Substitutions in a minibinder against a DUF3261 domain-containing protein

The target was a DUF3261 domain-containing protein from a Bdellovibrionales bacterium, possibly a single domain of it.

Target sequence: MPLVAAIFFSSCQTTPTRYENKSEGYWQTKVLIKDKKQSKSYIVHVDMNARIGENLRLDVTTPLGGHLASLVLNDQEVRYVVVKQKRFYTGKPTPKALQPLISVPLDPVLMYNILFDKPIAREGWSCEKSKDSFLEACRSEKEQISLRWTDRVLNRKTVHIEHPKAHLQMNFFTYDEQIQDKKNLFSLDAPKNFKVLKIR

Starting binder: MSKLEKYLERIKDLLTEEDEKVLEKLKDNKKAQKFLEVYLKVFLEHPNIFGAPRGVKRKGNTIIIKIEIDDEKDDDEEELEKIIKESQ

All structures and binding changes here were computed predictions, not measurements.

The first step was p.Asp19Ser, in the binder's second helix. Asp19 had hydrogen-bonded to target Thr62 and the Gly66 backbone, and rested against Thr62 and Leu64. With this substitution, predicted affinity fell sharply from that of the incumbent, the best design so far. Ser19 only grazed target Leu64, and the binder shifted. Serine was probably too short to replace the carboxylate's hydrogen bonds to this loop.

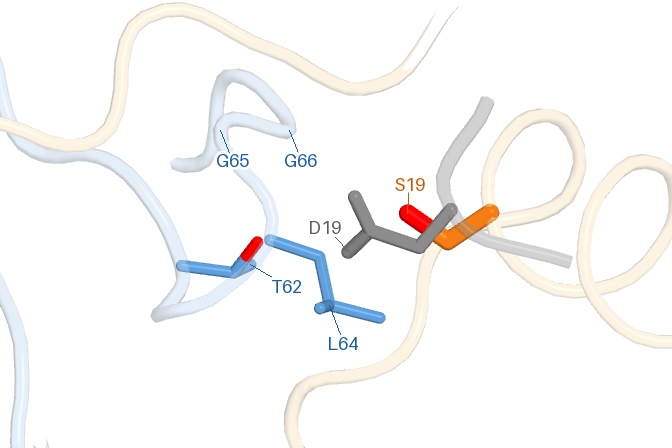
Binder p.Asp19Ser near target Thr62, Leu64 and Gly66, with the old side chain gray, the new one orange and target residues blue. Only one of the repeated predictions is pictured each time, with dashes for its possible hydrogen bonds; only those that persist from model to model count as bonds in the text.

Next came p.Leu14Ile in the first helix, where leucine had packed against target Tyr42 and Val44. The variant was predicted to be about as good a binder as the incumbent, which stayed. Ile14 kept Tyr42 but lost Val44, suggesting some tolerance for a differently shaped hydrophobe.

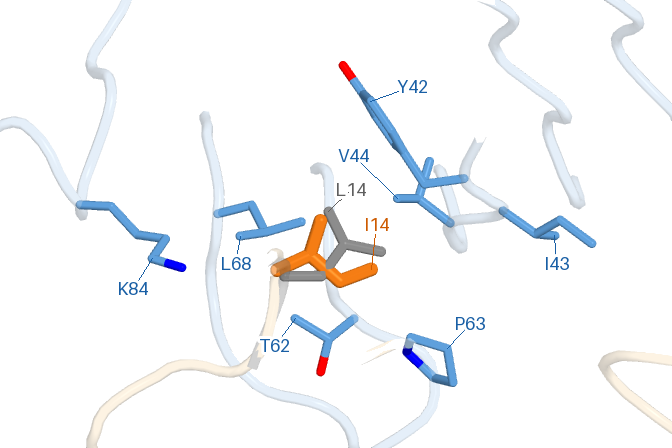
Binder p.Leu14Ile near target Tyr42, Val44 and Leu68.

The third step paired p.Glu18Leu with p.Ile63Ala. Glu18, in the second helix, had hydrogen-bonded to the backbone of target His67; Ile63, in the second strand, had no lasting target contact. The pair was predicted to be highly detrimental to binding, and no reliable pose emerged. Leucine's side chain cannot hydrogen-bond, and alanine may have weakened the binder's own packing, but the effects could not be separated.

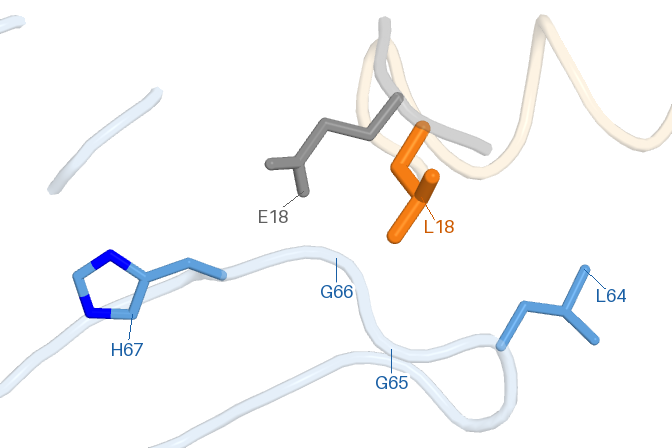
Binder p.Glu18Leu near target Gly66 and His67.

Then p.Leu14Val was combined with p.Thr16Ser. Leu14 had touched target Tyr42 and Val44, and the loop residue Thr16 had touched target Gly66. The variant bound worse in the prediction. Val14 kept Tyr42, lost Val44 and made a backbone hydrogen bond to target Lys84, while Ser16 stayed on Gly66. Isoleucine had lost Val44 harmlessly, so the smaller bulk of either or both new residues was a likelier cause.

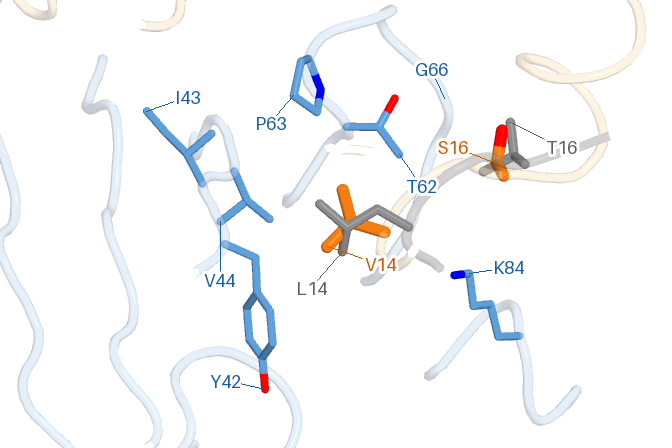
Binder p.Leu14Val and p.Thr16Ser near target Tyr42, Val44, Gly66 and Lys84.

The fifth step made p.Ile11Asp and p.Phe43Asp, in the first and third helices. Both old residues had packed on target Pro63, and Phe43 also on Lys30 and Ile43. With these substitutions, modelled affinity dropped. Asp11 had no stable contact, while Asp43 formed a salt bridge with target Lys30 and hydrogen bonds to Lys30 and His45. The pose moved, and binder Leu14 and Leu15 left target Val44 and Leu64, respectively. The new polar bonds apparently could not repay the lost hydrophobic packing.

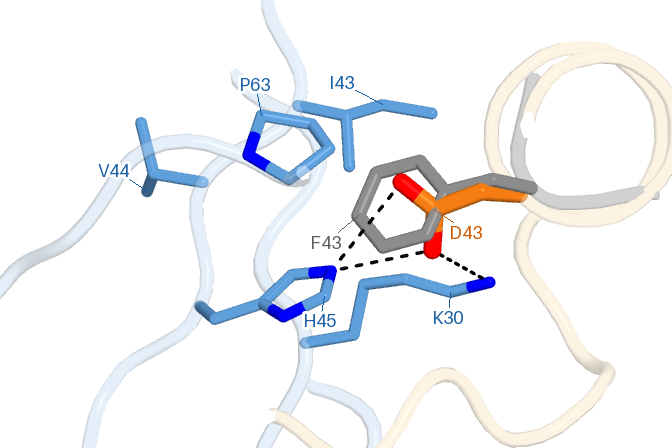
Binder p.Phe43Asp near target Lys30, Ile43, His45 and Pro63.

After that, p.Arg58Glu reversed a charge in the first strand, where arginine had made no persistent target contact. The variant was computed to be as good a binder as the incumbent and was not kept. Glu58 made none either, which probably explained the indifference.

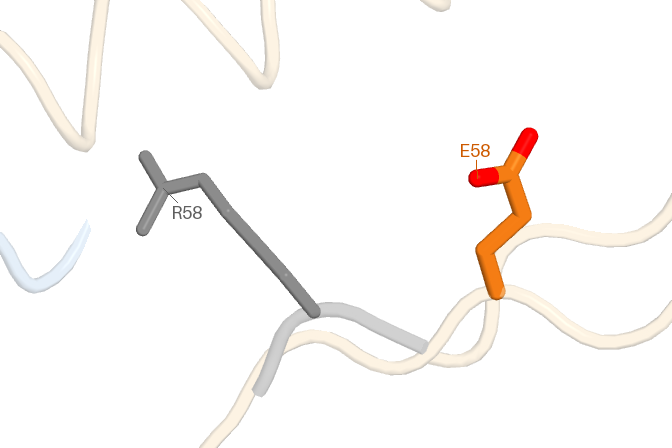
Binder p.Arg58Glu, with the old binder overlaid on the new pose and no target residue near enough to draw.

The seventh step joined p.Leu44Ser, in the third helix, with p.Ala52Met, in the first strand. Leu44 had leaned on target Ile43, and Ala52 on target Gln28. Together they were likely detrimental to binding, by the prediction. Ser44 hardly reached Ile43, and Met52 found no consistent partner. Lost nonpolar contact or a poorly fitting methionine could each have been responsible.

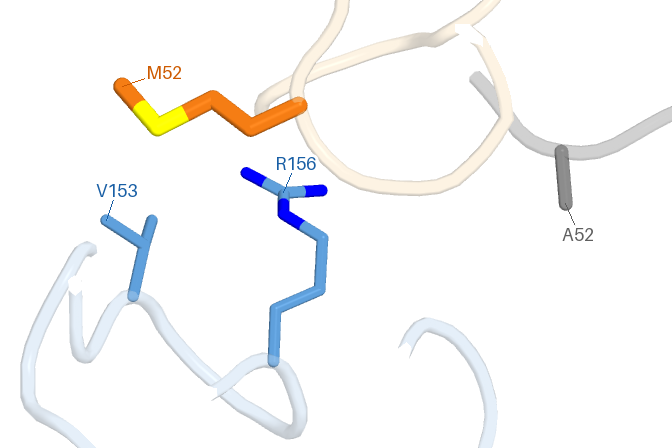
Binder p.Ala52Met near target Val153 and Arg156, with the old binder overlaid on the new pose.

Next were p.Pro53Leu and p.Glu72Asp. Pro53, in the first strand, had only brushed target Gln28, Lys30 and His45, and the loop residue Glu72 had no regular contact. This variant was predicted to bind better and became the incumbent. Leu53 packed on target Leu64, while Asp72 just skimmed target Leu154. Binder Ile49 gained a backbone hydrogen bond to target Lys30, and binder Phe50 and Glu18 settled on target Gln28 and Gly66, respectively. Replacing proline plausibly relaxed the strand and added hydrophobic contact, though neither substitution was tested alone.

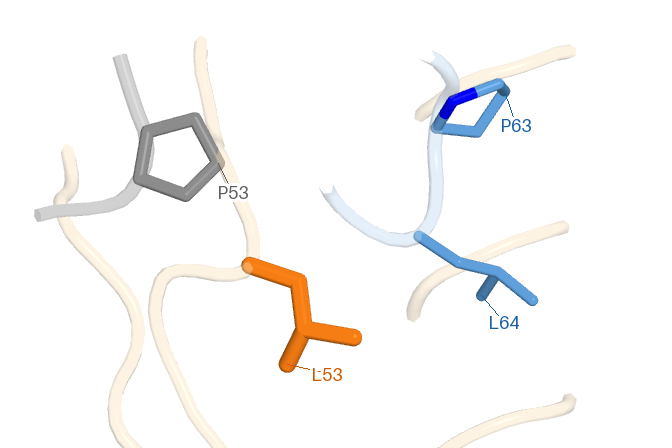
Binder p.Pro53Leu near target Pro63 and Leu64, with the old binder overlaid on the new pose.

The ninth step repeated p.Leu14Ile on this new background, where Leu14 still touched target Tyr42 and Val44. Predicted affinity stayed about where it was, and leucine was retained. Ile14 now contacted target Tyr42 and Leu68, seemingly trading one nonpolar neighbor for another.

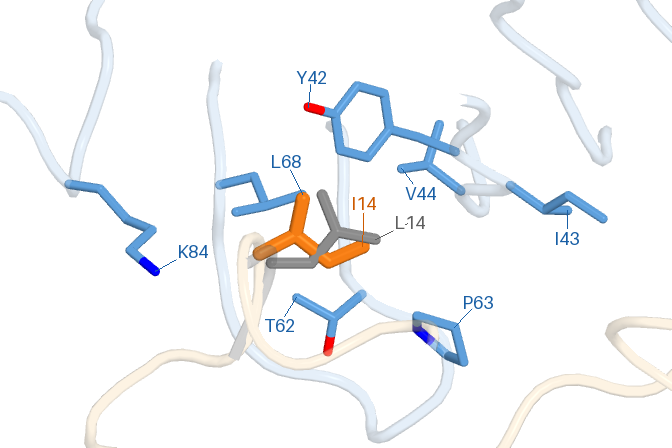
Binder p.Leu14Ile near target Tyr42, Val44 and Leu68.

Then came p.Gly51Ile in the first strand, where glycine had lacked a stable target contact. The variant was a better predicted binder than the incumbent and replaced it. Ile51 made a backbone hydrogen bond to target His45. Beta-branched residues favor extended conformations, so isoleucine may have helped by steadying the backbone for that bond.

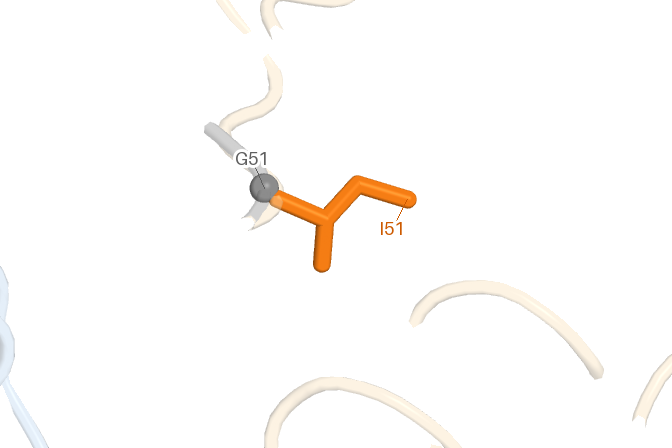
Binder p.Gly51Ile, with no target residue near enough to draw.

The eleventh step combined p.Tyr39Val and p.Phe50Tyr. Tyr39, in the third helix, had hydrogen-bonded to the backbone of target Pro63; the loop residue Phe50 had lain against target Gln28, His45 and Phe173. The pair was expected to be detrimental to binding. Val39 lost touch with the target. Tyr50 kept the packing, added target Lys30 and hydrogen-bonded to Gln28, while binder Arg54 lost its bond to Gln28. Removing Tyr39 looked the likelier cost, but this was not isolated.

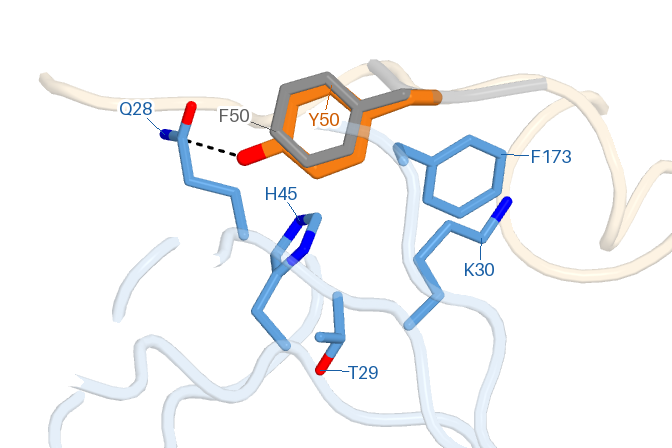
Binder p.Phe50Tyr near target Gln28, Lys30, His45 and Phe173.

In the fourth helix, p.Asp76Val was tried with p.Glu77Leu. Asp76 had formed a salt bridge with target Arg156, and Glu77 had no steady partner. The variant bound about as well in the model, and the incumbent stood. Neither new residue engaged the target, and binder Arg54 lost its links to target Gln28 and Asp47. These polar contacts apparently contributed little.

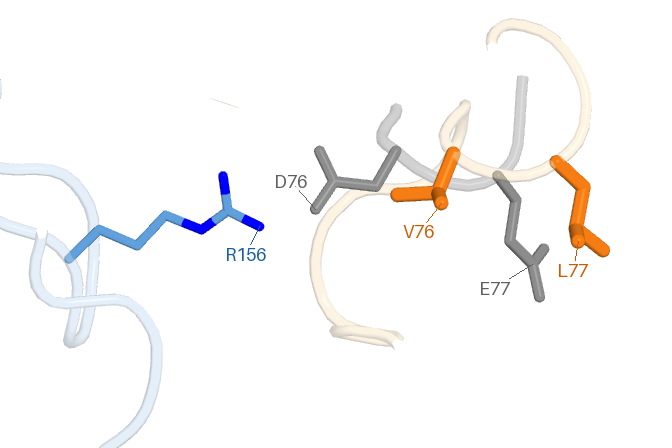
Binder p.Asp76Val and p.Glu77Leu near target Arg156.

The thirteenth step, p.Asp76Arg, replaced that same salt-bridging aspartate with a positive residue. Computed affinity was essentially unchanged, so aspartate remained. Arg76 lay against target Arg156 despite their like charges, and binder Asp74 took up a salt bridge with Arg156. That may have compensated, although the previous step suggested the bridge was dispensable anyway.

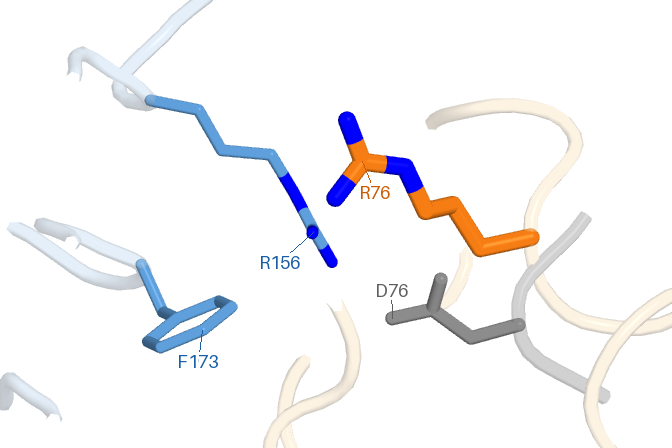
Binder p.Asp76Arg near target Arg156 and Phe173.

Next, p.Ile49Gln altered a loop residue whose backbone had hydrogen-bonded to target Lys30. The variant was predicted to be as good a binder as the incumbent and was not adopted. Gln49 kept the bond, as might be expected of a contact that did not use the side chain.

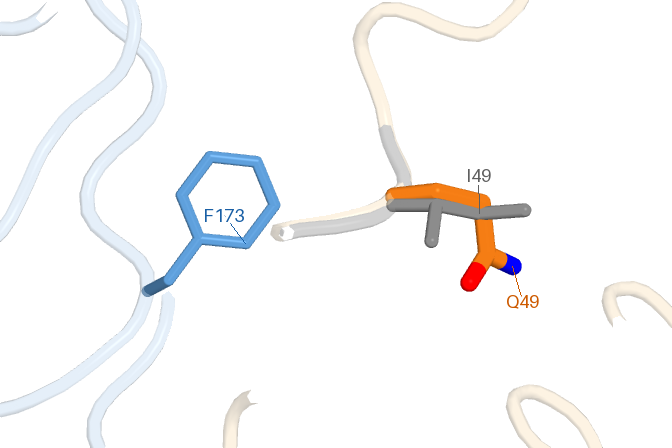
Binder p.Ile49Gln near target Phe173.

The fifteenth step paired p.Pro47Glu with p.Leu53Asn. The loop residue Pro47 had made a backbone hydrogen bond to target Asn171, and Leu53 had packed on target Leu64. The prediction marked the pair as detrimental to binding. Glu47 lost the bond and only grazed its target neighbors, including Lys30 and Asn171, while Asn53 still touched Leu64. A looser loop, a polar amide against leucine, or both may have been to blame.

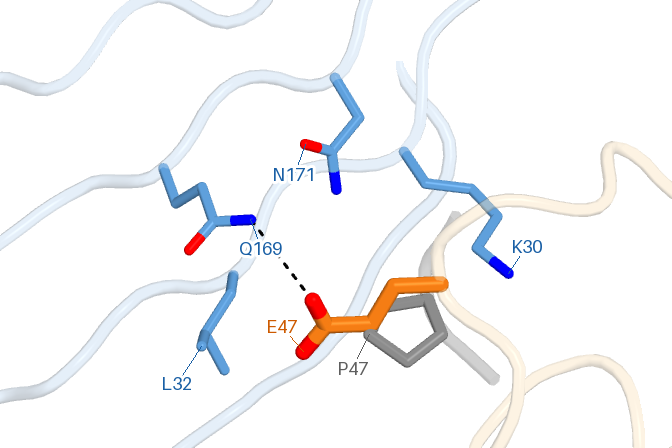
Binder p.Pro47Glu near target Lys30, Leu32, Gln169 and Asn171.

The best design overall carried p.Gly51Ile, p.Pro53Leu and p.Glu72Asp. It had a confidently modelled interface and was predicted to bind far better than the start.

Final binder: MSKLEKYLERIKDLLTEEDEKVLEKLKDNKKAQKFLEVYLKVFLEHPNIFIALRGVKRKGNTIIIKIEIDDDKDDDEEELEKIIKESQ

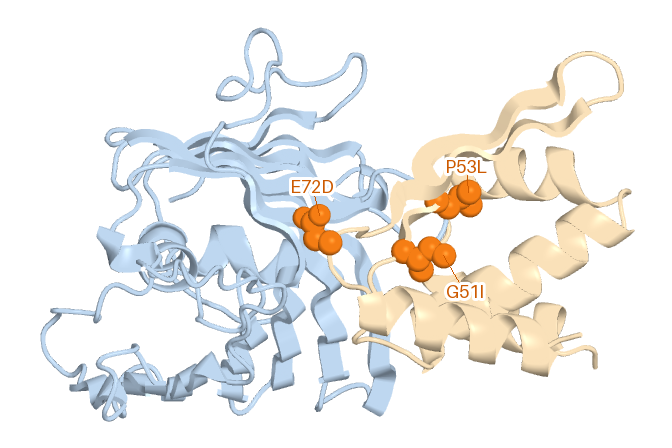
The final complex, with the target pale blue, the binder pale orange and side chains differing from the start as orange spheres.

For this target, the predictions favored surrounding its Thr62 to His67 loop with both polar and nonpolar groups. Binder Asp19 had the clearest support as a hydrogen-bonding anchor, with Glu18 and Tyr39 implicated only by paired substitutions. Hydrophobes at binder positions 11, 43, 44 and 53 covered target Ile43, Pro63 and Leu64, and position 14 accepted leucine or isoleucine against target Tyr42.

The predictions also favored backbone hydrogen bonds from binder positions 47, 49 and 51 to target Asn171, Lys30 and His45, respectively, with isoleucine preferred over glycine at 51 and a stretch free of proline around 53. Binder positions 49, 58, 76 and 77 tolerated the side chains tried. The changes to avoid were shortening Asp19 and, on the evidence of pairs, stripping other hydrogen bonds to the target loop or trading hydrophobic contacts for polar ones, even when a new salt bridge formed.